# Side-chain choices in a minibinder for a bacterial reactive intermediate/imine deaminase

An arginine stands out on one helix of this bacterial reactive intermediate/imine deaminase, placing a positive charge beside a patch of alanine, leucine and aromatic side chains edged with glutamates. A 68-residue minibinder lays its first and third helices across that surface.

Target sequence: MHTKIHSDKAPAALGPYSQGISTTNRLYISGQLGVDAATGKMPDEFAEQAALVMRNIGFILAEAGFEFKDIVKTTIFLSSMENFGVINEIYGAYFTEHKPARSCFEVGRLPKDAKVEIEVIAEK

Starting binder: NARLRKILGDAMIEMVRIALSAPKGEKKRRYRALKRALKREVRRNGLALGSYYRIFVRAMDRFFKRLR

Folding the sequences together gives this model.
């Protein structure tokens, strides 16, 4: 059985997708952008976008009953690899014991001209 | 704990804002104040200042130094 996951604290899904989909023991989280759901705005600075991305992922995890320790795979899309060091610092703060499998690469363009997007698979 | 995770995530956002936007002579003072407020908020919610909290705050410290 597949359950649609939606947190009012994360940016609404504006398109043909869900914020997340859970199964019995897995959660798939759509790529998150650095949008603040309370204001609807995406800040221009990379570091602020990245911190908001991680917060949005946290809201969706919590809604589904998952935790950061349950994340097994992440994919990080960057507008520029110049931000690789910065994203590692912010992302790394959330993984205290284990580190998920990860891909990180530069893309041509992200929705809303974002500088970072992260998608997540969790399992428990 | 989802509640602890939210509190720490909010603090990370505020730290980034201080590092990027606070006046240069004020950044360290405001960050120290943020950390004091964070500790109070965690305790107010009945949550422990355990290993997850300490590791996260150390990561915040390192990142603050990089950004400021």
């Amino acid at each position: 059985m597949h359950t649609k996951i939606h947190s009012d604290k994360a940016p609404a899904a504006l398109g043909p997708y869900s914020q997340g989909i859970s199964t019995t023991n897995r959660l798939y989280i759509s790529g998150q952008l650095g949008v603040d759901a309370a204001t609807g705005k995406m800040p221009d600075e990379f570091a602020e976008q990245a911190a908001l991305v991680m917060r949005n992922i946290g809201f969706i995890l919590a809604e589904a009953g998952f935790e950061f320790k349950d994340i097994v795979k992440t994919t990080i899309f960057l507008s520029s690899m110049e931000n690789f060091g910065v994203i590692n610092e912010i992302y790394g703060a959330y993984f205290t014991e284990h580190k998920p499998a990860r891909s990180c690469f530069e893309v041509g363009r992200l929705p809303k001209d974002a500088k970072v997007e992260i998608e997540v698979i969790a399992e428990k | 704990n989802a509640r602890l995770r939210k509190i720490l995530g909010d603090a990370m956002i505020e730290m980034v804002r201080i590092a990027l936007s606070a006046p240069k002579g004020e950044k360290k003072r405001r960050y120290r104040a943020l950390k004091r407020a964070l500790k109070r908020e965690v305790r107010r919610n009945g949550l422990a200042l355990g290993s997850y909290y300490r590791i996260f705050v150390r990561a915040m410290d390192r990142f603050f130094k990089r950004l400021r």

All complexes here are computed models, and all binding outcomes are predictions drawn from them, not measurements. Each variant is compared with the parent, meaning the best design so far. Residues belong to the binder unless identified as the target's.

## 1. Methionine in place of Phe56

Methionine at position 56, on helix 3, is predicted to impair binding. The parent's phenylalanine rests against target Ala93 and Tyr94, while the variant cannot be placed reliably. A flexible chain may be a poor substitute for a broad, flat ring.

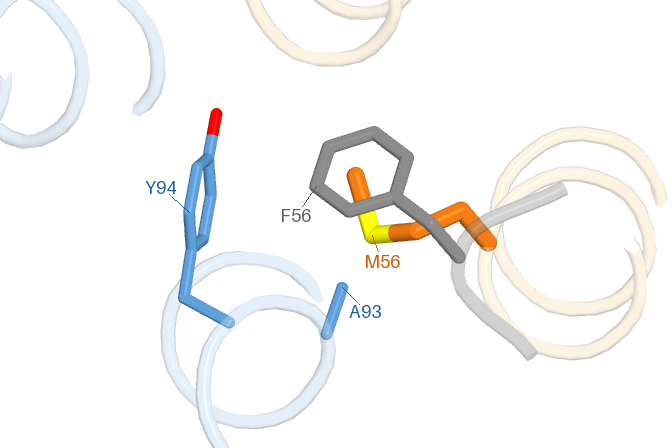
Methionine (orange) in place of Phe56 (gray), with target Ala93 and Tyr94 in blue. Each close-up shows one of several predicted models, with close polar atoms joined by dashes; the description keeps to bonds found in a majority of the models.

## 2. Proline in place of Asp10

With proline at position 10, the design is a far poorer predicted binder. Asp10 forms a salt bridge with target Arg55, and the variant has no dependable binding mode. Proline removes the charge and lacks the backbone NH that helix 1 uses for hydrogen bonding, so either effect could be responsible.

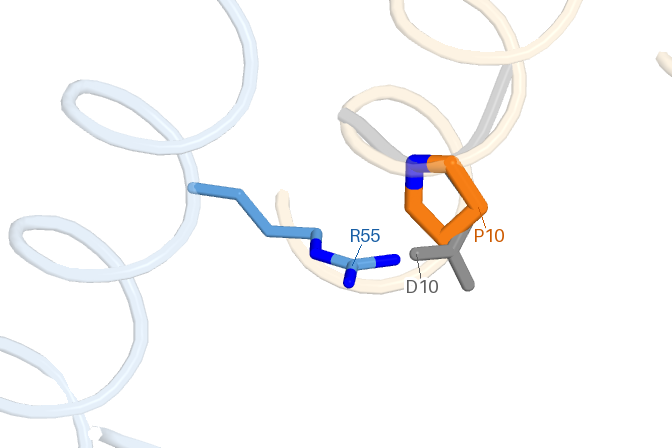
Proline in place of Asp10, overlaid on the parent's pose beside target Arg55.

## 3. Leucine in place of Arg62

Leucine at position 62 is predicted to be tolerated, without a gain, so arginine stays. This helix 3 arginine only grazes target Glu89, and leucine makes no lasting contact. There seems to be little to lose here in this parent.

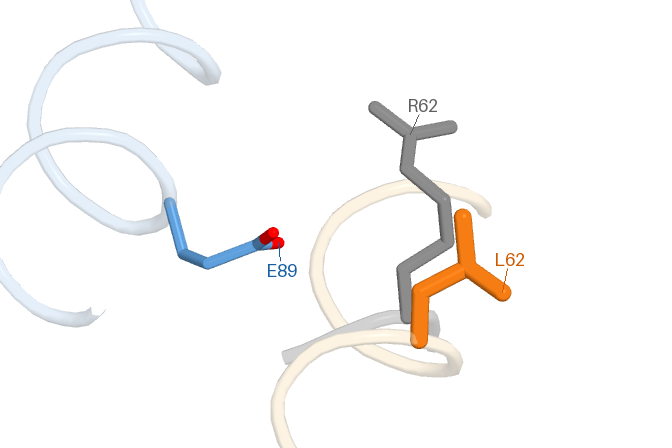
Leucine in place of Arg62, near target Glu89.

## 4. Histidine in place of Phe56

The modelled interaction gets weaker with histidine at position 56. Phenylalanine's packing against target Ala93 and Tyr94 gives way to an uncertain placement. Histidine is aromatic but smaller and more polar, suggesting that a ring alone is not enough.

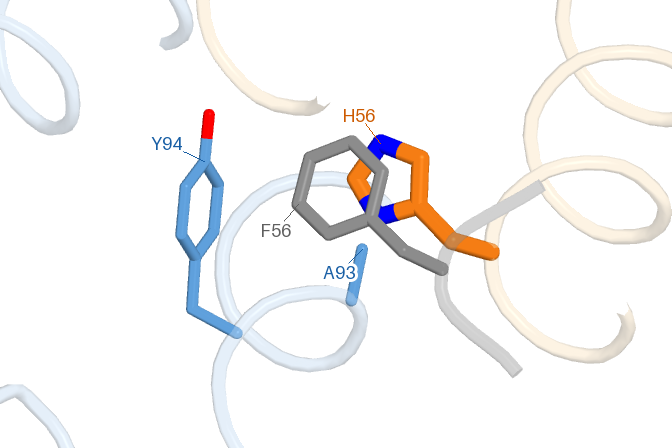
Histidine in place of Phe56, with target Ala93 and Tyr94.

## 5. Tryptophan in place of Ile13

Tryptophan at position 13 is predicted to be very damaging. Ile13, on helix 1, nestles against target Ala51, Leu52 and Arg55, and the variant yields no trustworthy complex. The double ring is probably too large for that space.

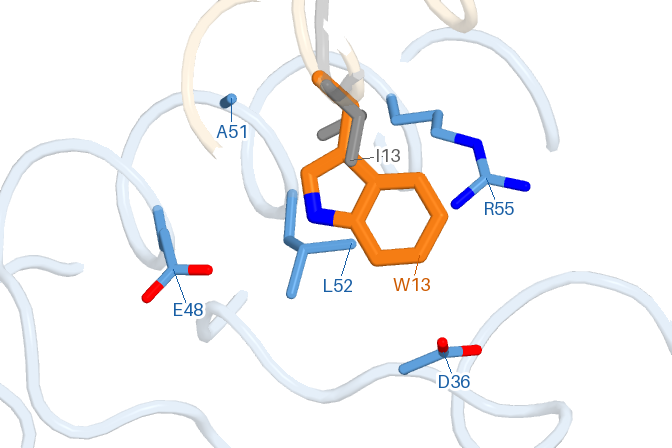
Tryptophan in place of Ile13, among target Asp36, Glu48, Ala51, Leu52 and Arg55.

## 6. Valine in place of Phe56

Valine at position 56 makes a much poorer predicted binder. The model no longer settles on a clear arrangement. Although hydrophobic, valine is likely too short to cover target Ala93 and Tyr94 as phenylalanine does.

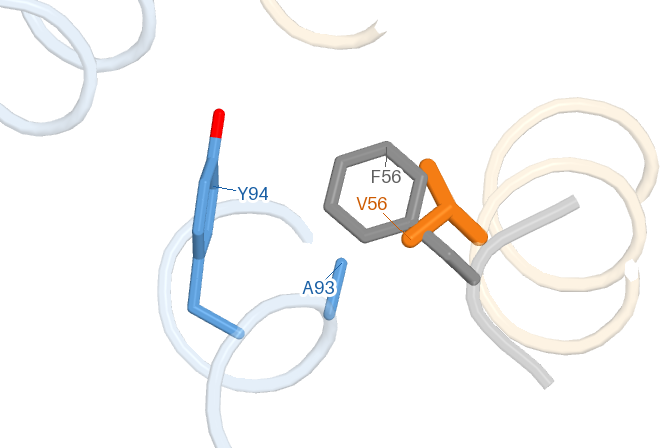
Valine in place of Phe56, beside target Ala93 and Tyr94.

## 7. Tyrosine in place of Gly9

Putting tyrosine at position 9 is predicted to impair binding. Gly9, on helix 1, just brushes target Tyr94, and the variant's placement is unresolved. There may be too little room for a ring where the helix passes the target.

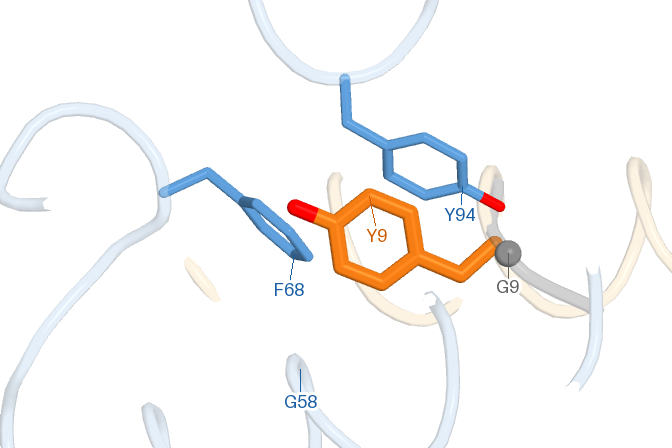
Tyrosine in place of Gly9, with target Gly58, Phe68 and Tyr94.

## 8. Aspartate in place of Phe63

Aspartate at position 63 greatly weakens the modelled interaction. Phe63, on helix 3, lies against target Ala47, Val86, Glu89 and Ile90, whereas the variant has no reliable fit. A carboxylate would probably be costly to bury on this mostly nonpolar patch, especially next to a glutamate.

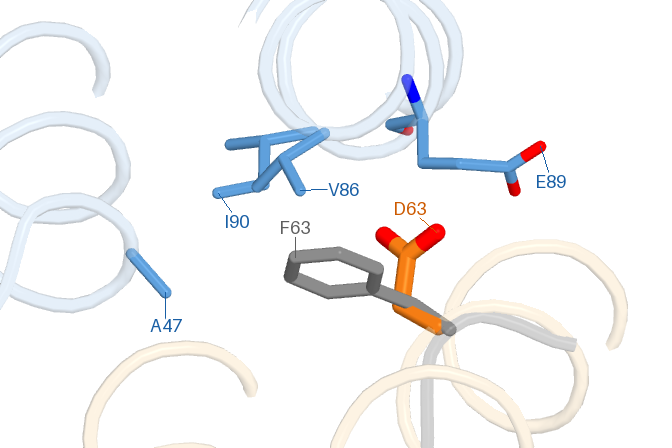
Aspartate in place of Phe63, overlaid on the parent's pose with target Ala47, Val86, Glu89 and Ile90.

## 9. Glutamate in place of Ala59

Glutamate at position 59 is predicted to impair binding severely. The small helix 3 alanine sits against target Ala93, and no convincing complex emerges after the mutation. Burying a charge there, near target Glu89, is a plausible cause.

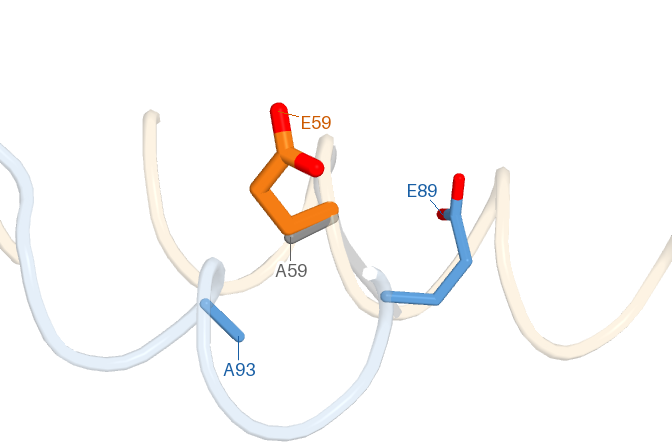
Glutamate in place of Ala59, overlaid on the parent's pose with target Glu89 and Ala93.

## 10. Serine in place of Ile13

Serine at position 13 gives a poorer predicted binder. Isoleucine's contacts with target Ala51, Leu52 and Arg55 are replaced by an ill-defined arrangement. Taken with tryptophan, this suggests that the position wants a nonpolar side chain of moderate size.

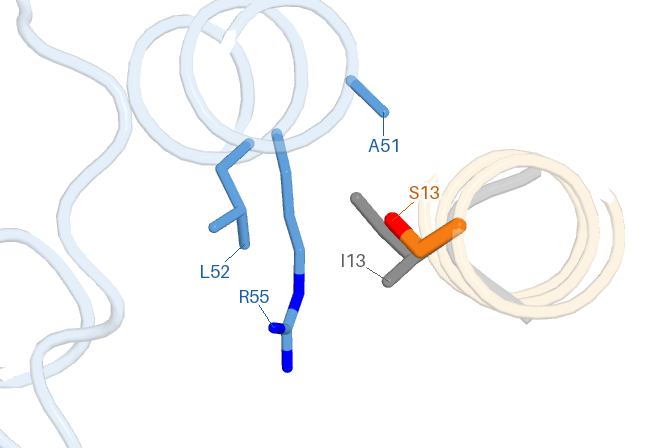
Serine in place of Ile13, with target Ala51, Leu52 and Arg55.

## 11. Valine in place of Phe63

The modelled interaction gets much stronger with valine at position 63, and this variant becomes the parent. Valine keeps the contacts with target Glu89 and Ile90 but gives up target Ala47 and Val86. Elsewhere, Arg62 gains a salt bridge to target Glu89 and Arg66 meets target Gly85, while Arg17 loses its bridge to target Asp36.

A smaller hydrophobic side chain may let helix 3 settle so that its arginines reach the surface. Phenylalanine's wider reach does not appear to mean a better fit.

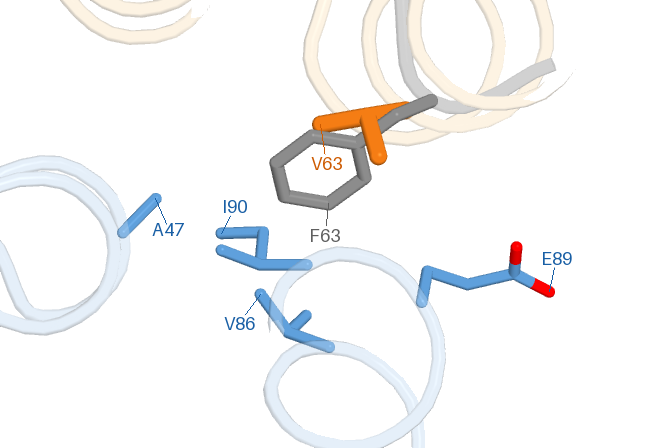
Valine in place of Phe63, with target Ala47, Val86, Glu89 and Ile90.

## 12. Glutamate in place of Arg5

Glutamate at position 5, on helix 1, is predicted to be advantageous and is carried forward. Arginine leans on target Phe68; glutamate touches both target Glu67 and Phe68 and hydrogen-bonds to the latter's backbone. Asn1 also gains a backbone hydrogen bond with target Glu67, and Tyr52 bonds to the backbone of target Tyr94.

A carboxylate can accept a hydrogen bond from a backbone NH, which arginine's side chain cannot. The new bonds apparently outweigh the nearby negative charge of target Glu67.

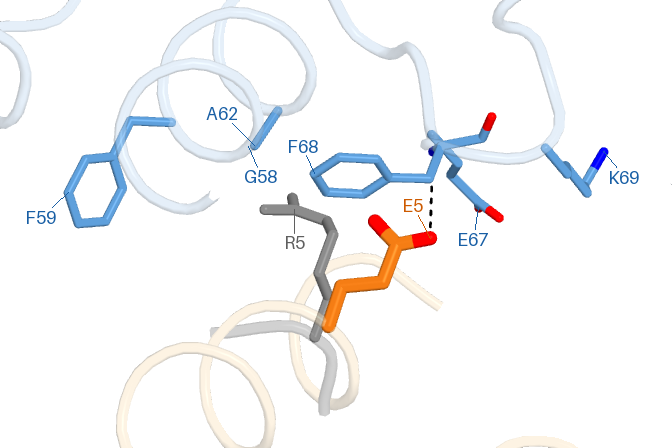
Glutamate in place of Arg5, with target Phe59, Ala62, Glu67, Phe68 and Lys69.

## 13. Isoleucine in place of Ala59

Isoleucine at position 59 leaves predicted binding about the same, and the parent keeps alanine. The larger side chain still meets target Ala93 and also reaches target Glu89, but Arg66 loses contact with target Gly85. The gain and loss may cancel.

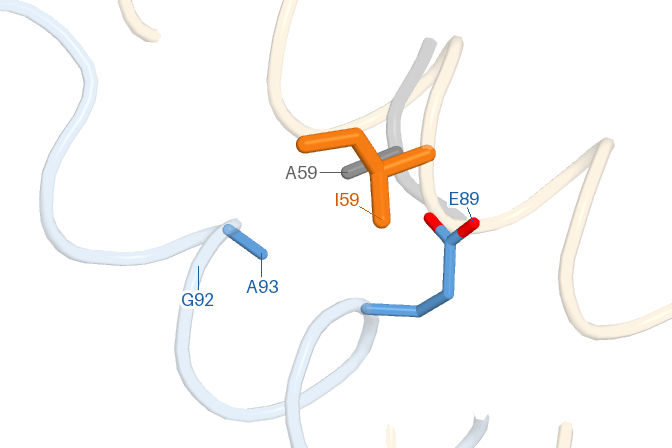
Isoleucine in place of Ala59, with target Glu89, Gly92 and Ala93.

## 14. Lysine in place of Phe56

Lysine at position 56 is predicted to be damaging. It retains contact with target Ala93 but not Tyr94. Although Leu67 picks up target Val86, Glu5 loses its contact with target Glu67 and its bond to target Phe68. The ring may therefore help seat both helices.

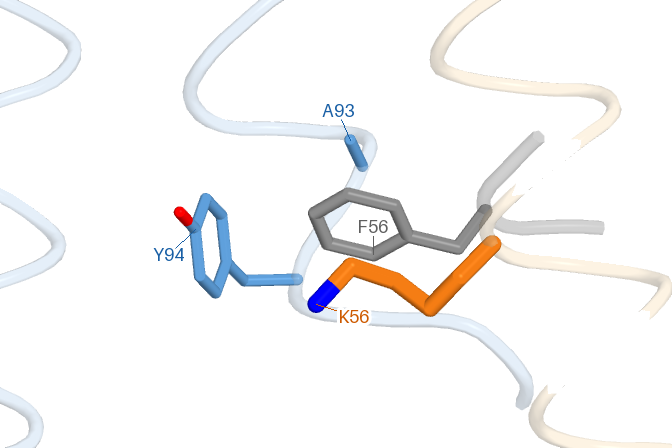
Lysine in place of Phe56, with target Ala93 and Tyr94.

## 15. Leucine in place of Ala59

With leucine at position 59, the variant is a poorer predicted binder. Like alanine, it touches target Ala93. Arg66 gains a salt bridge to target Glu89, but packing is lost between Met12 and target Ile90 and between Arg62 and target Glu89. Since the equally large isoleucine is tolerated, shape seems to matter.

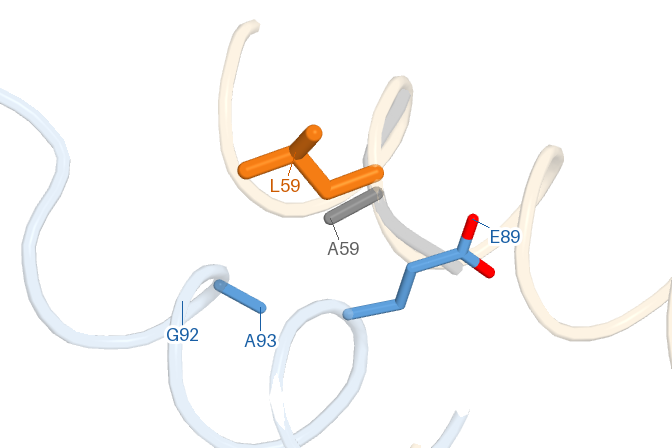
Leucine in place of Ala59, with target Glu89, Gly92 and Ala93.

## 16. Lysine in place of Glu5

Lysine at position 5 makes the modelled interaction far weaker. Glutamate's packing and backbone bond give way to glancing contact with target Glu67, Phe68 and Lys69. The hydrogen bonds from Asn1 to target Glu67 and from Tyr52 to target Tyr94 also disappear. Charge matching alone would favor lysine beside target Glu67, so accepting a hydrogen bond looks more important here.

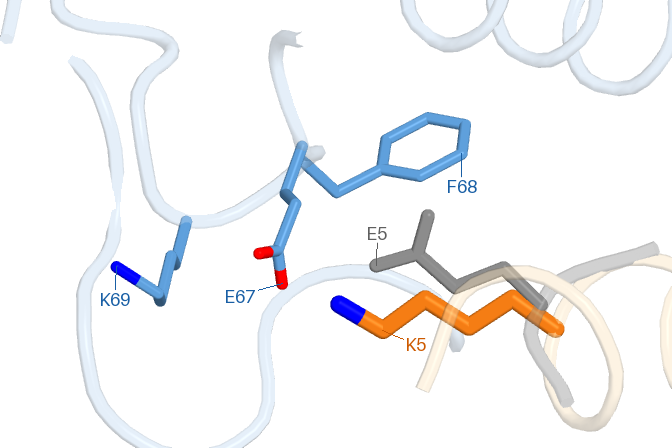
Lysine in place of Glu5, with target Glu67, Phe68 and Lys69.

## 17. Threonine in place of Tyr52

Threonine at position 52 is predicted to be neutral and is not kept. Tyr52, on helix 3, lies against target Tyr94 and Thr96 and bonds to the former's backbone, while threonine only skims target Thr96. The contacts do not explain why this loss costs so little.

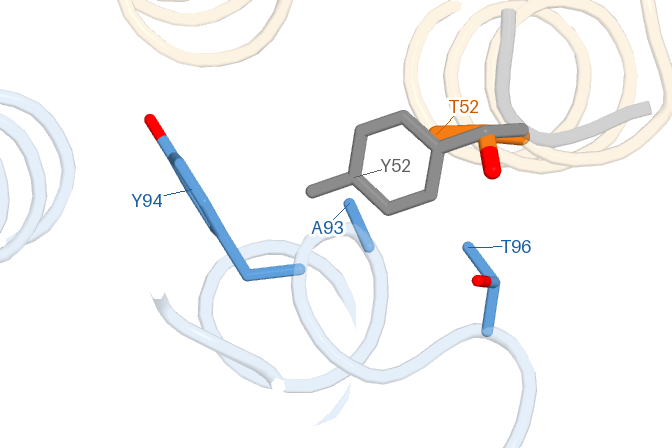
Threonine in place of Tyr52, with target Ala93, Tyr94 and Thr96.

## 18. Valine in place of Phe56, alongside Glu5 and Val63

In the current parent, valine at position 56 is again predicted to be very damaging. It hardly reaches target Ala93 and misses target Tyr94. Glu5 and Tyr52 lose their bonds to the target backbone, and Met12 leaves target Ile90. The gains elsewhere apparently cannot compensate for the missing ring.

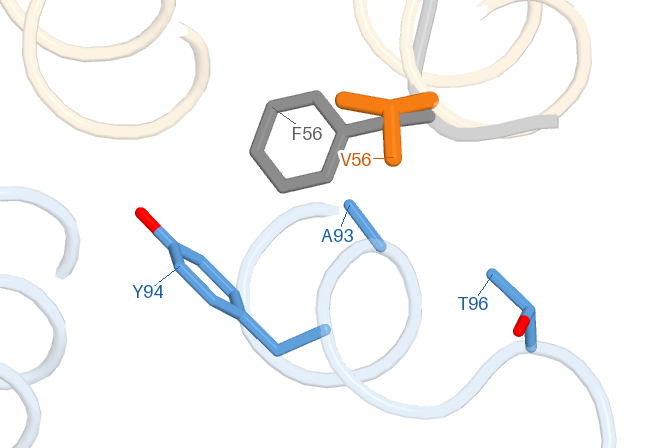
Valine in place of Phe56, with target Ala93, Tyr94 and Thr96.

## 19. Valine in place of Ile13

Valine at position 13 is predicted to improve binding and is kept. It touches target Ala51, Leu52 and Arg55 just as isoleucine does, so the contacts do not account for the gain. Being one carbon smaller while still nonpolar may ease a snug fit.

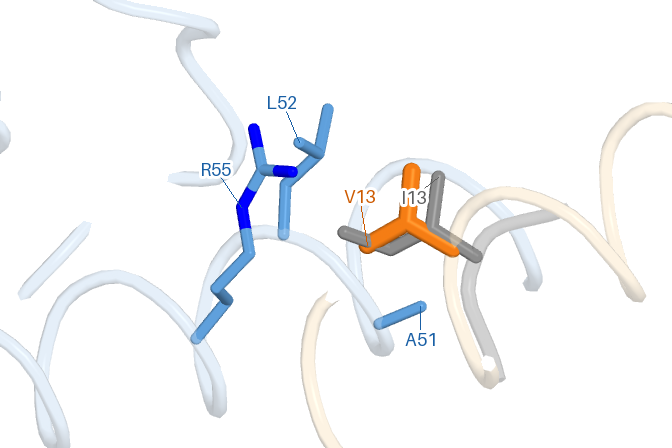
Valine in place of Ile13, with target Ala51, Leu52 and Arg55.

## What the predictions favor for this target

The best design combines Glu5, Val13 and Val63. It has a confidently modelled interface and is a far better predicted binder than the start.

Final binder: NARLEKILGDAMVEMVRIALSAPKGEKKRRYRALKRALKREVRRNGLALGSYYRIFVRAMDRVFKRLR

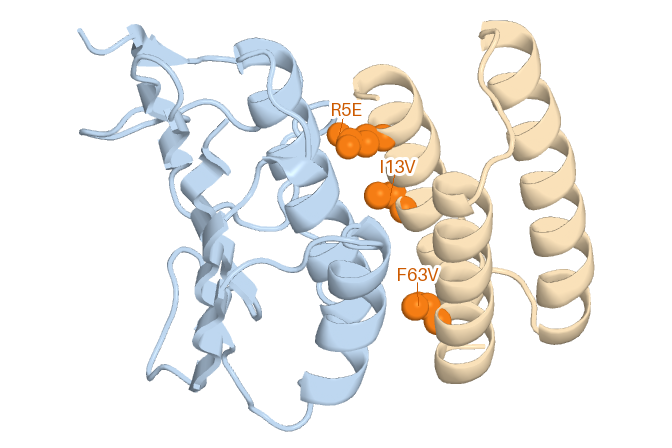
The final complex, with the target pale blue, the binder pale orange and the side chains that differ from the start as orange spheres.

On helix 1, the predictions favor glutamate at position 5 to bond with the backbone of target Phe68, and a compact hydrophobic residue at 13 against target Ala51, Leu52 and Arg55. Asp10 pairs with target Arg55, although the proline variant does not isolate the value of that charge. Arg17 bridges to target Asp36 and Glu48 in the final model but is never varied.

On helix 3, they favor phenylalanine at 56 over target Ala93 and Tyr94, alanine or isoleucine at 59, and valine at 63 against target Glu89 and Ile90. Position 52 appears more forgiving. Arg62 pairs with target Glu89, and its tolerance of leucine is seen only in a parent lacking that bridge.

The changes predicted to hurt are proline at 10, bulky rings at 9 or 13, serine at 13, acidic residues at 59 or 63, leucine at 59, a positive side chain at 5, and every replacement tried for Phe56.